Editing a nanobody against helicase A859L

The target is helicase A859L from Clostridium, and the sequence used here may be just one domain of it.

Target sequence: MNNKNGTVYFILDTTANLVKIGFTRNLKKRFKQLETSNCNLKLIYIIDNCNMDSEWSLHNYFSLDRVKGEWFKYDIPIKEWIKRDKIKKEYFKKAKNVI

The site is mostly helical, taking in target residues from M52 to S63 along with W81 and R84. Strand residues I47 and C50 and loop residues N2, K4 and R66 complete it.

The binder is a 126-residue nanobody, with binding loops CDR1, CDR2 and CDR3. Both chains are numbered sequentially, without an antibody numbering scheme.

Starting nanobody: QVQLVESGGGLVQAGDSLRLSCAASGRTFSRYIIGWFRQALGKEREFVAVINVNDGSAYYTDSVKGRFTISRDNAKNTVYLQMNSLKPEDTAVYYCARHDLTVPPFRFSENEFHYWGQGTQVTVSS

Computed backbone of the complex, before any changes:
């Protein structure tokens, strides 16, 4: 609710075809920590200016694709959501520039 | 048709406990989230707590963490808010609300919830 200084991240395990949806206040440090134990990770999406309620909401929205913990199937529901969110972000950037 | 009915409100002293109930009727096999909101006199309605009724995961606003617990009884189609260590600042009308997980929530604001109860008054005297 308060303190929207965090980042929600989507990290793909390319071998397992699973996406981790997580939250951090330091993405660079968090990604290095994850890479220590798994070299097949790719950062595929982020959402800045978040708090933990954003992560909770996304976990619950994608709950039917949950495999374990914060890991979800990288399939059509998540792929389409990311695609739509990218388009929404670009739309808002254009609106600000026109004014 | 989804209906939500809150109960369990009342007048208590600071430090007391209350348990609110939100009885839901209607589509019982849908995936959904139940949230509690509260509105103090002269203030905007604010988020308190939320639970996913399917897996029991919960989230709380900072001011109630450690004091309030949200839970579910799926056999009774009821969500509970156990409120411990009540403070005068908790005085408000408490509403339960439902969000269907076919539409993604992004924030815990009242406009993300589609169905609302009538509210139950909680008054905490010092």
């Amino acid at each position: 609710m308060n303190n929207k200084n965090g980042t929600v991240y989507f990290i793909l395990d390319t071998t397992a075809n699973l996406v981790k949806i997580g939250f951090t206040r330091n993405l660079k440090k968090r990604f290095k920590q994850l890479e220590t134990s798994n070299c097949n990770l790719k950062l595929i999406y982020i959402i800045d200016n978040c708090n933990m309620d954003s992560e909770w909401s996304l976990h619950n929205y994608f709950s039917l694709d949950r495999v374990k913990g914060e890991w979800f199937k990288y399939d059509i529901p998540i792929k389409e959501w990311i695609k739509r969110d990218k388009i929404k972000k670009e739309y808002f950037k254009k609106a600000k520039n026109v004014i | 048709q989804v209906q939500l009915v809150e109960s369990g409100g009342g007048l208590v002293q600071a430090g007391d406990s209350l348990r609110l109930s939100c009885a839901a009727s209607g589509r019982t096999f849908s995936r959904y989230i139940i949230g509690w909101f509260r509105q103090a006199l002269g203030k905007e309605r604010e988020f308190v707590a939320v639970i996913n009724v399917n897996d029991g995961s919960a989230y709380y606003t900072d001011s109630v963490k450690g004091r309030f617990t949200i839970s579910r009884d799926n056999a009774k189609n009821t969500v509970y808010l156990q409120m411990n260590s009540l403070k005068p600042e908790d005085t408000a009308v408490y509403y339960c609300a439902r969000h269907d997980l076919t539409v993604p929530p992004f924030r815990f604001s009242e406009n993300e919830f589609h169905y609302w109860g009538q509210g139950t008054q909680v008054t905490v005297s010092s």

Every structure and binding outcome here is computed, not measured. A script chooses the edits, always in the binder, and each mutant is compared with the best design so far, called the reference. The first reference is the starting nanobody, which has no reliably modelled position on the target and so no contacts to describe.

The first mutant combines V50->F in CDR2 with F108->Y in CDR3. Is it predicted to strengthen or weaken binding?

Result: Predicted to weaken it. One edit adds an aromatic ring and the other a hydroxyl, but the placement stays uncertain, so contacts offer no explanation.

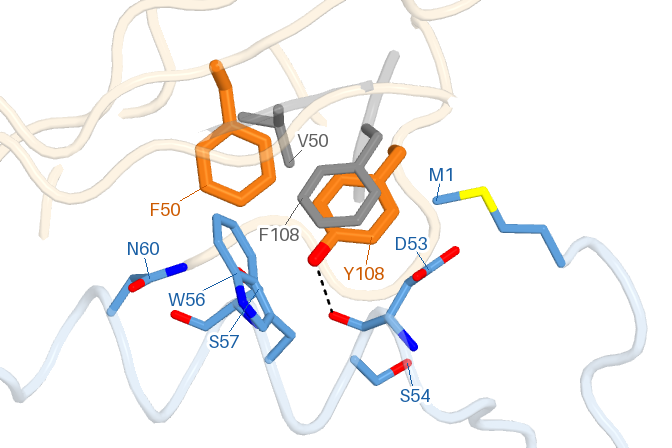
V50->F and F108->Y near target D53, W56 and N60, with old side chains gray, new ones orange and target residues blue. In every panel, a dashed line is a polar contact in that particular model; the text goes by what most predictions agree on, which may be fewer bonds.

L101->Q makes a CDR3 position polar, while P105->V removes a rigid proline. True or false: the pair makes a weaker predicted binder?

Result: True. A looser loop could be a cost, though there is no dependable complex to check that against.

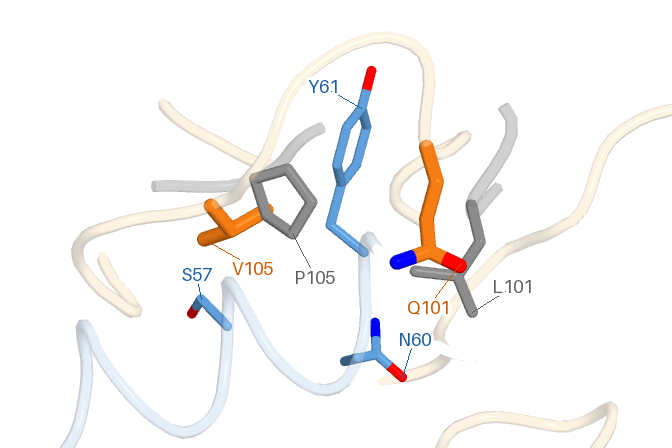
L101->Q and P105->V near target S57, N60 and Y61.

L101->I and P104->L keep both CDR3 positions hydrophobic but change their shapes. Do they compromise predicted binding?

Result: Yes, they do. The model still cannot place the nanobody with confidence.

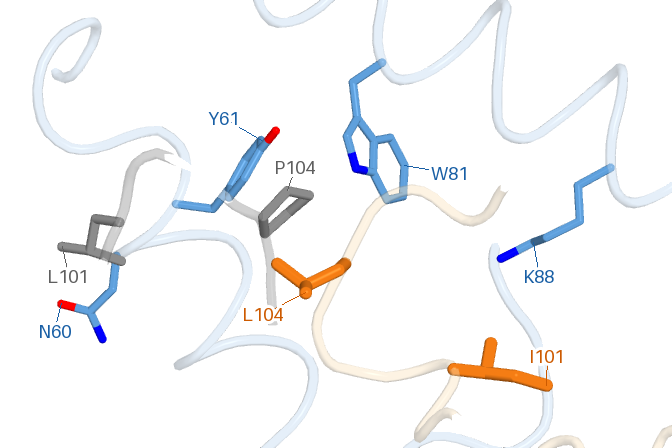
L101->I and P104->L near target N60, Y61 and W81.

Y59->G strips a side chain from CDR2, and L101->P constrains CDR3. Is the target predicted to be held more firmly?

Result: No, less firmly. Both edits alter backbone flexibility, but their effect at the interface is unresolved.

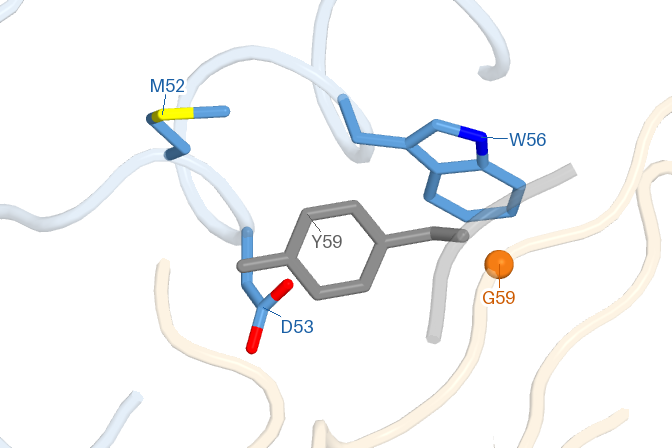
Y59->G near target M52, D53 and W56.

Within CDR2, N52->I removes a polar amide and Y59->R adds a positive charge. Should we expect stronger or weaker binding?

Result: Weaker, in the prediction. Again, no trustworthy pose shows why.

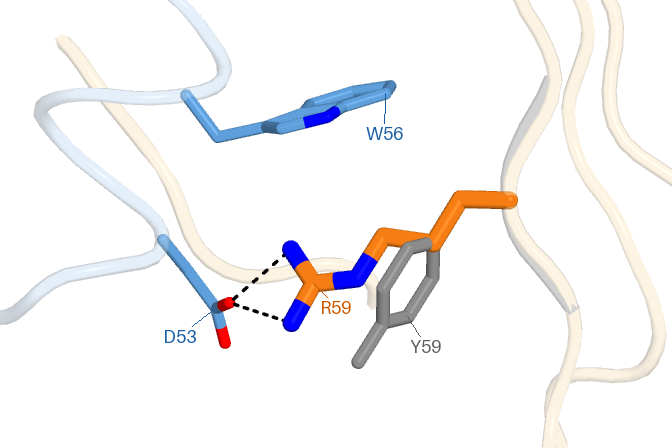
Y59->R near target D53 and W56, with the old binder laid onto the new pose.

N52->D puts a negative charge in CDR2, and F108->I removes a ring from CDR3. True or false: modelled binding weakens?

Result: True. The binding mode remains unclear, and the starting nanobody stays the reference.

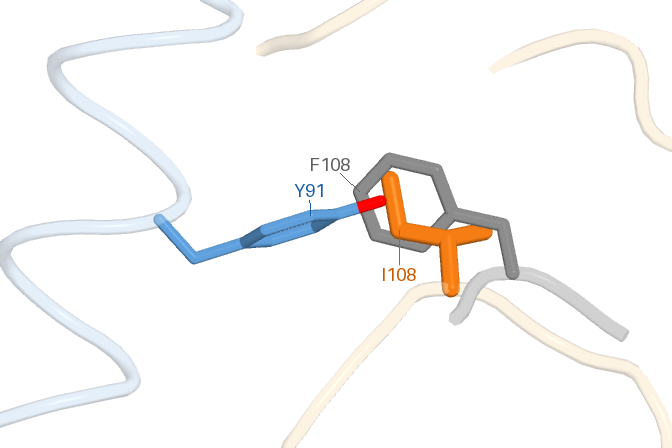
F108->I with target Y91, the old binder laid onto the new pose.

D55->N neutralizes a CDR2 charge, and F106->M trades a CDR3 ring for a flexible chain. Does this compromise predicted binding?

Result: No, it is a large improvement, and a confident pose appears. Binder M106 packs against target L58 and makes a backbone hydrogen bond to target S54, while binder N55 only grazes target N60 and S63. Methionine may fit this hydrophobic patch better, although the lost charge could also matter. Both edits enter the reference.

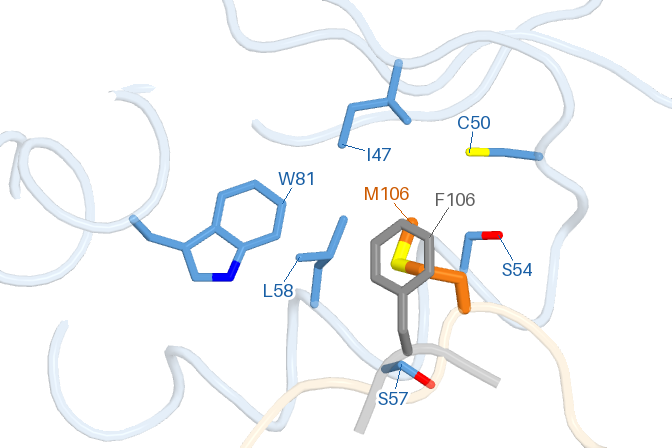
F106->M among target I47, S54, L58 and W81.

Next come Y59->F and R107->Y. Binder Y59 lies against target M52, D53 and W56, hydrogen bonding to D53 at both side chain and backbone. Binder R107 hydrogen bonds to target N5 and the N49 backbone. Is a firmer hold predicted?

Result: No, a far looser one, with no reliable pose. Phenylalanine lacks the hydroxyl that bonds to target D53, a plausible cost, though the arginine is gone too.

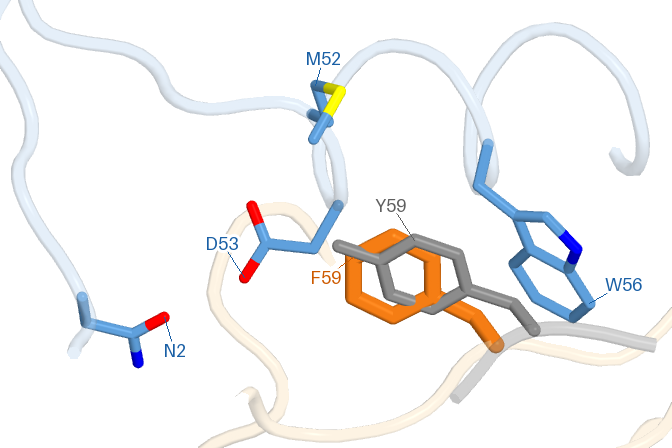
Y59->F near target M52, D53 and W56.

M106->F restores the ring at the position touching target S54 and L58, while R107->S shortens the side chain reaching target N5 and N49. Does predicted binding strengthen or weaken?

Result: It weakens greatly. Binder F106 keeps the backbone bond but loses the packing on target L58, and binder S107 merely brushes the surface. Binder Y59 also loses part of its grip on target D53. The rigid ring may fit poorly where methionine can bend.

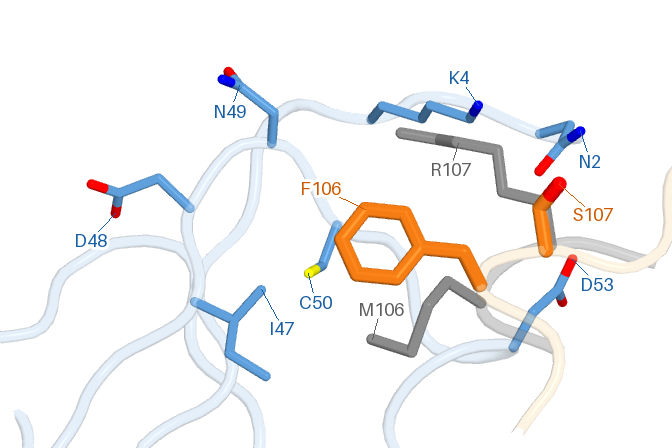
M106->F and R107->S near target K4, I47, N49 and D53.

This mutant carries R31->N, T102->V and F108->K. Binder R31 hydrogen bonds to target S63 and the backbone of N60 and Y61. Binder T102 skims target Y61, and binder F108 rests on target D53 and W56, with a backbone bond to D53. True or false: predicted binding drops?

Result: True, and sharply, leaving the pose uncertain. Asparagine may be too short to replace arginine, and lysine offers target W56 no ring, but the effects cannot be separated.

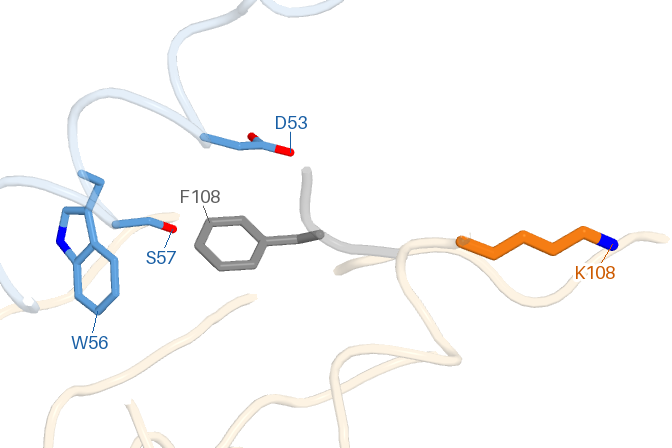
F108->K near target D53, W56 and S57, with the mutant laid onto the earlier design's pose.

T102->I and V103->D change residues that hardly reach target Y61, and R107->S removes the arginine bonded to target N5 and N49. Is predicted binding compromised?

Result: No, it improves. Binder I102 makes a backbone hydrogen bond to target Y61, and binder D103 forms a salt bridge with target R84. Binder L101 now packs on Y61, although some packing elsewhere is lost and binder S107 makes little contact. The new charge pair plausibly helps, and the arginine appears dispensable in this combination. All three edits carry forward.

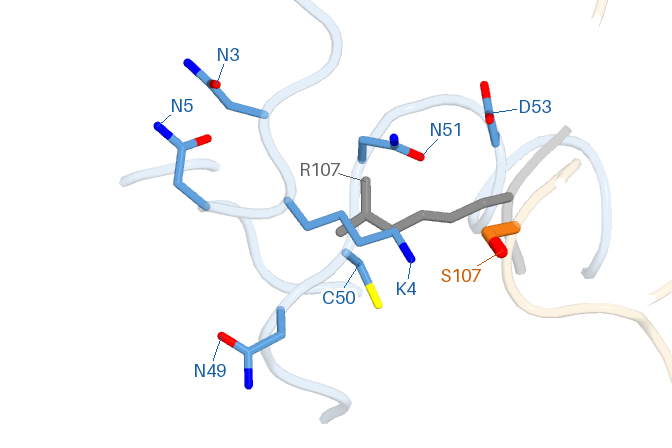
R107->S near target K4, N5, N49 and D53.

S57->E lengthens a residue that just grazes target W56. Y59->W enlarges the ring that covers target M52, D53 and W56 and hydrogen bonds to D53. Is the target modelled as more firmly bound?

Result: Yes, more firmly. Binder E57 hydrogen bonds to target N60 and forms a salt bridge with target R66, while binder N55 gains a bond to target S63. Binder W59 keeps the packing and a hydrogen bond to D53, though not the one to its backbone. Tryptophan, unlike phenylalanine, still has a donor, which may be why it suits this spot. This mutant becomes the reference.

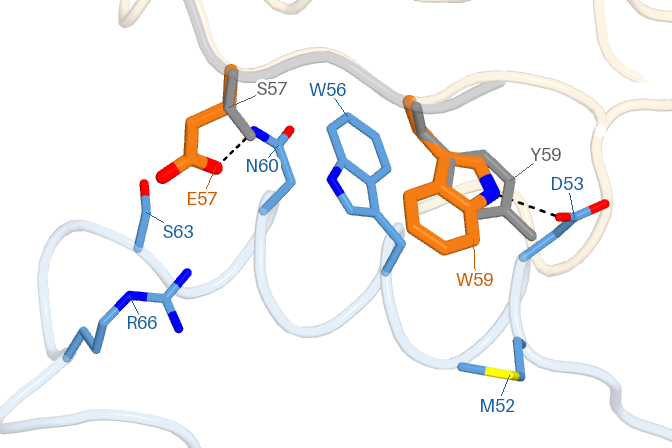
S57->E and Y59->W near target D53, W56, N60 and R66.

Now take I33->F and A58->S. Binder I33 scarcely meets target N60, and binder A58 has a backbone hydrogen bond to target W56. Are the edits predicted to strengthen or weaken binding?

Result: To weaken it, by a lot. Binder F33 packs on target W56 and N60, but binder S58 loses the backbone bond and binder E57 loses its salt bridge. The added bulk may push CDR2 out of position.

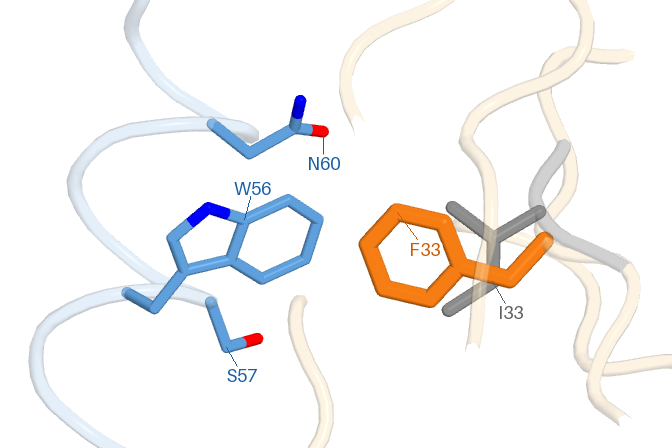
I33->F near target W56, S57 and N60.

S107->Y enlarges a residue in faint contact with target K4, and F108->I replaces the ring on target D53 and W56. True or false: the predicted binder is weaker?

Result: True. Binder Y107 packs on target K4 and hydrogen bonds to the N49 backbone, while binder I108 keeps the same partners as before. These contacts do not explain the decline, though isoleucine may cover W56 less well.

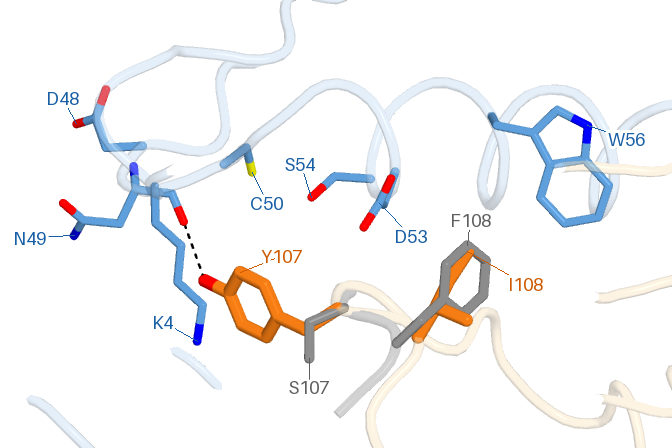
S107->Y and F108->I near target K4, N49, D53 and W56.

P104->I replaces a proline nestled against target L58, Y61 and W81, and S107->R puts arginine back near target K4. Do they compromise modelled binding?

Result: Yes, severely. Binder I104 extends its packing to target S57 and F62, and binder R107 regains its old hydrogen bonds. Yet binder I102 loses its bond to target Y61, and binder D103 its salt bridge. Proline may hold the loop in the shape those neighbors need.

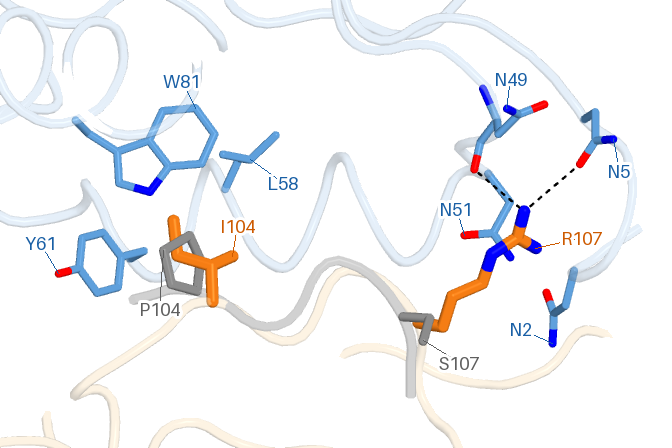
P104->I and S107->R near target N5, N49, L58, Y61 and W81.

Consider V50->W, N52->D and P104->H together. Binder V50 touches target W56, binder N52 packs against and hydrogen bonds to target N60, and binder P104 sits by target L58, Y61 and W81. Should we expect a firmer hold?

Result: No, a much weaker one is predicted, and the pose becomes unreliable. Crowding at W56, a charge beside N60 or a polar ring in a hydrophobic patch could each contribute.

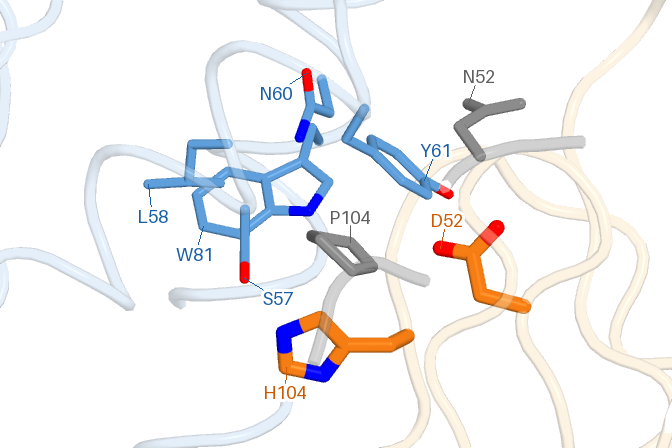
N52->D and P104->H near target L58, N60, Y61 and W81.

L101->G and I102->L both act at target Y61, which binder L101 packs against and binder I102 bonds to through its backbone. Does computed binding strengthen or weaken?

Result: It weakens substantially. Binder L102 keeps the bond, but binder G101 makes no lasting contact. Losing leucine's surface and loosening the loop probably outweigh the packing gained by binder R31 and F108.

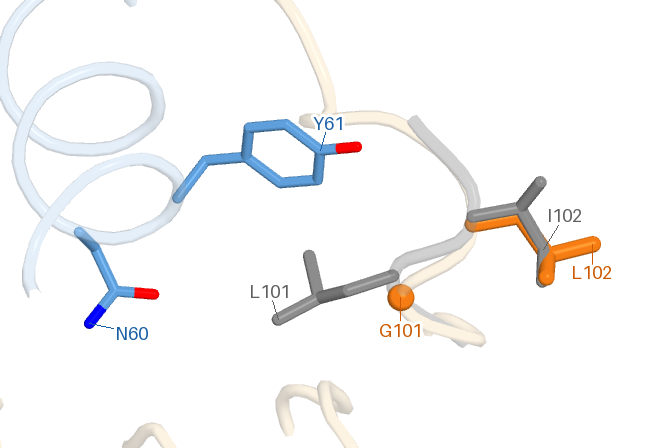
L101->G and I102->L near target N60 and Y61.

R31->F replaces the arginine bonded to the target Y61 backbone, and S107->N alters the light contact with target K4. True or false: predicted binding falls?

Result: True, steeply, and the model no longer settles on a pose. Phenylalanine cannot donate that hydrogen bond, a likely cost, though the second edit may share the blame.

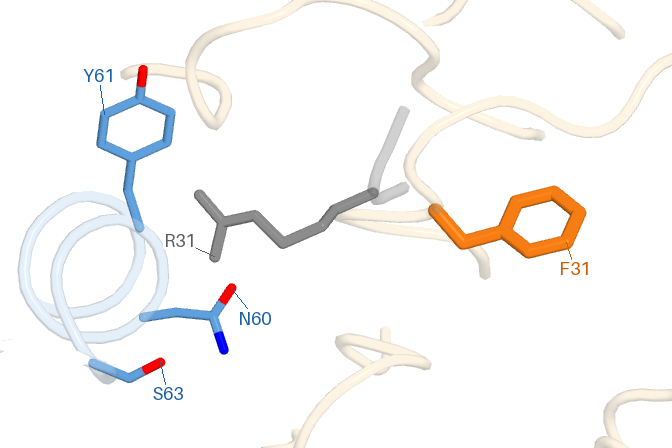
R31->F near target N60, Y61 and S63, with the mutant laid onto the earlier design's pose.

N52->G removes the side chain holding target N60, and D103->N neutralizes the partner of target R84. Does this compromise predicted binding?

Result: Yes, heavily, and the pose shifts. Binder G52 makes only glancing contact, and binder N103 hydrogen bonds to target K88 instead. Binder R31, N55 and E57 lose hydrogen bonds despite new packing on target W56, suggesting that the replaced residues help align the interface.

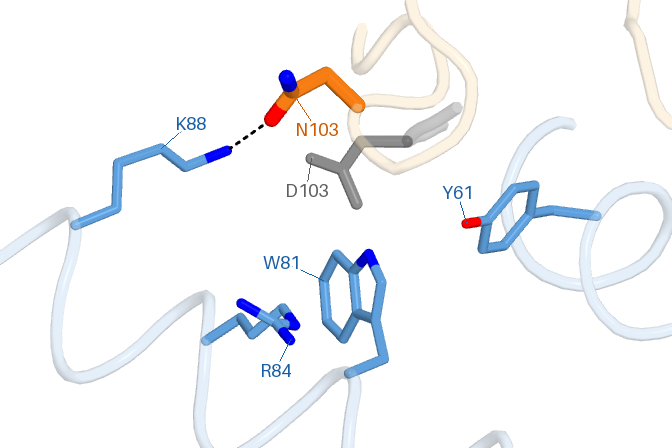
D103->N near target Y61, W81, R84 and K88.

The best design overall is the reference holding D55->N, S57->E, Y59->W, T102->I, V103->D, F106->M and R107->S. It has a confidently modelled interface and is predicted to bind far better than the start.

Final nanobody: QVQLVESGGGLVQAGDSLRLSCAASGRTFSRYIIGWFRQALGKEREFVAVINVNNGEAWYTDSVKGRFTISRDNAKNTVYLQMNSLKPEDTAVYYCARHDLIDPPMSFSENEFHYWGQGTQVTVSS

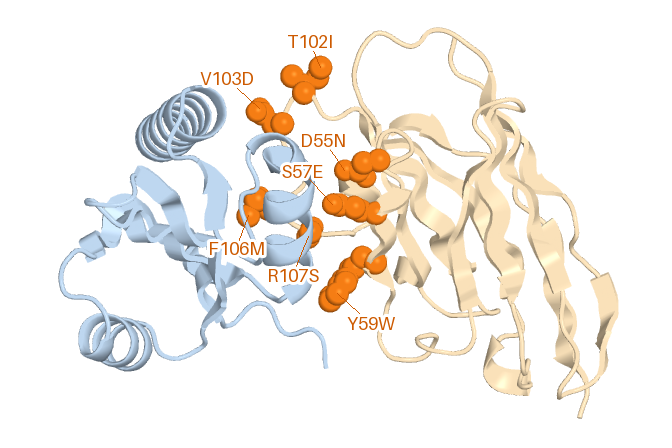
The final complex, with the target pale blue, the binder pale orange and side chains that differ from the start as orange spheres.

What does this target want? Since the edits come in groups, each position's role is an inference. The predictions favor hydrophobic cover from CDR2 and CDR3: binder V50, W59 and F108 around target W56, binder L101 and P104 on target Y61, and a flexible M106 against target I47, S54 and L58. Position 59 seems to need a ring that can also donate a hydrogen bond to target D53.

Around that core, they favor acidic side chains at binder 57 and 103, facing target R66 and R84. Binder R31, N52 and N55 supply hydrogen bonds to target Y61, N60 and S63, respectively, and backbone bonds at binder 58, 102, 105 and 106 reward keeping the loops in shape.

The predictions argue against extra bulk at binder 33 or 50, a ring at 106, glycine at 52 or 101, and replacing R31, P104 or F108. A small serine is enough at 107. Above all, they disfavor gaining local packing at the expense of the salt bridges and backbone bonds nearby.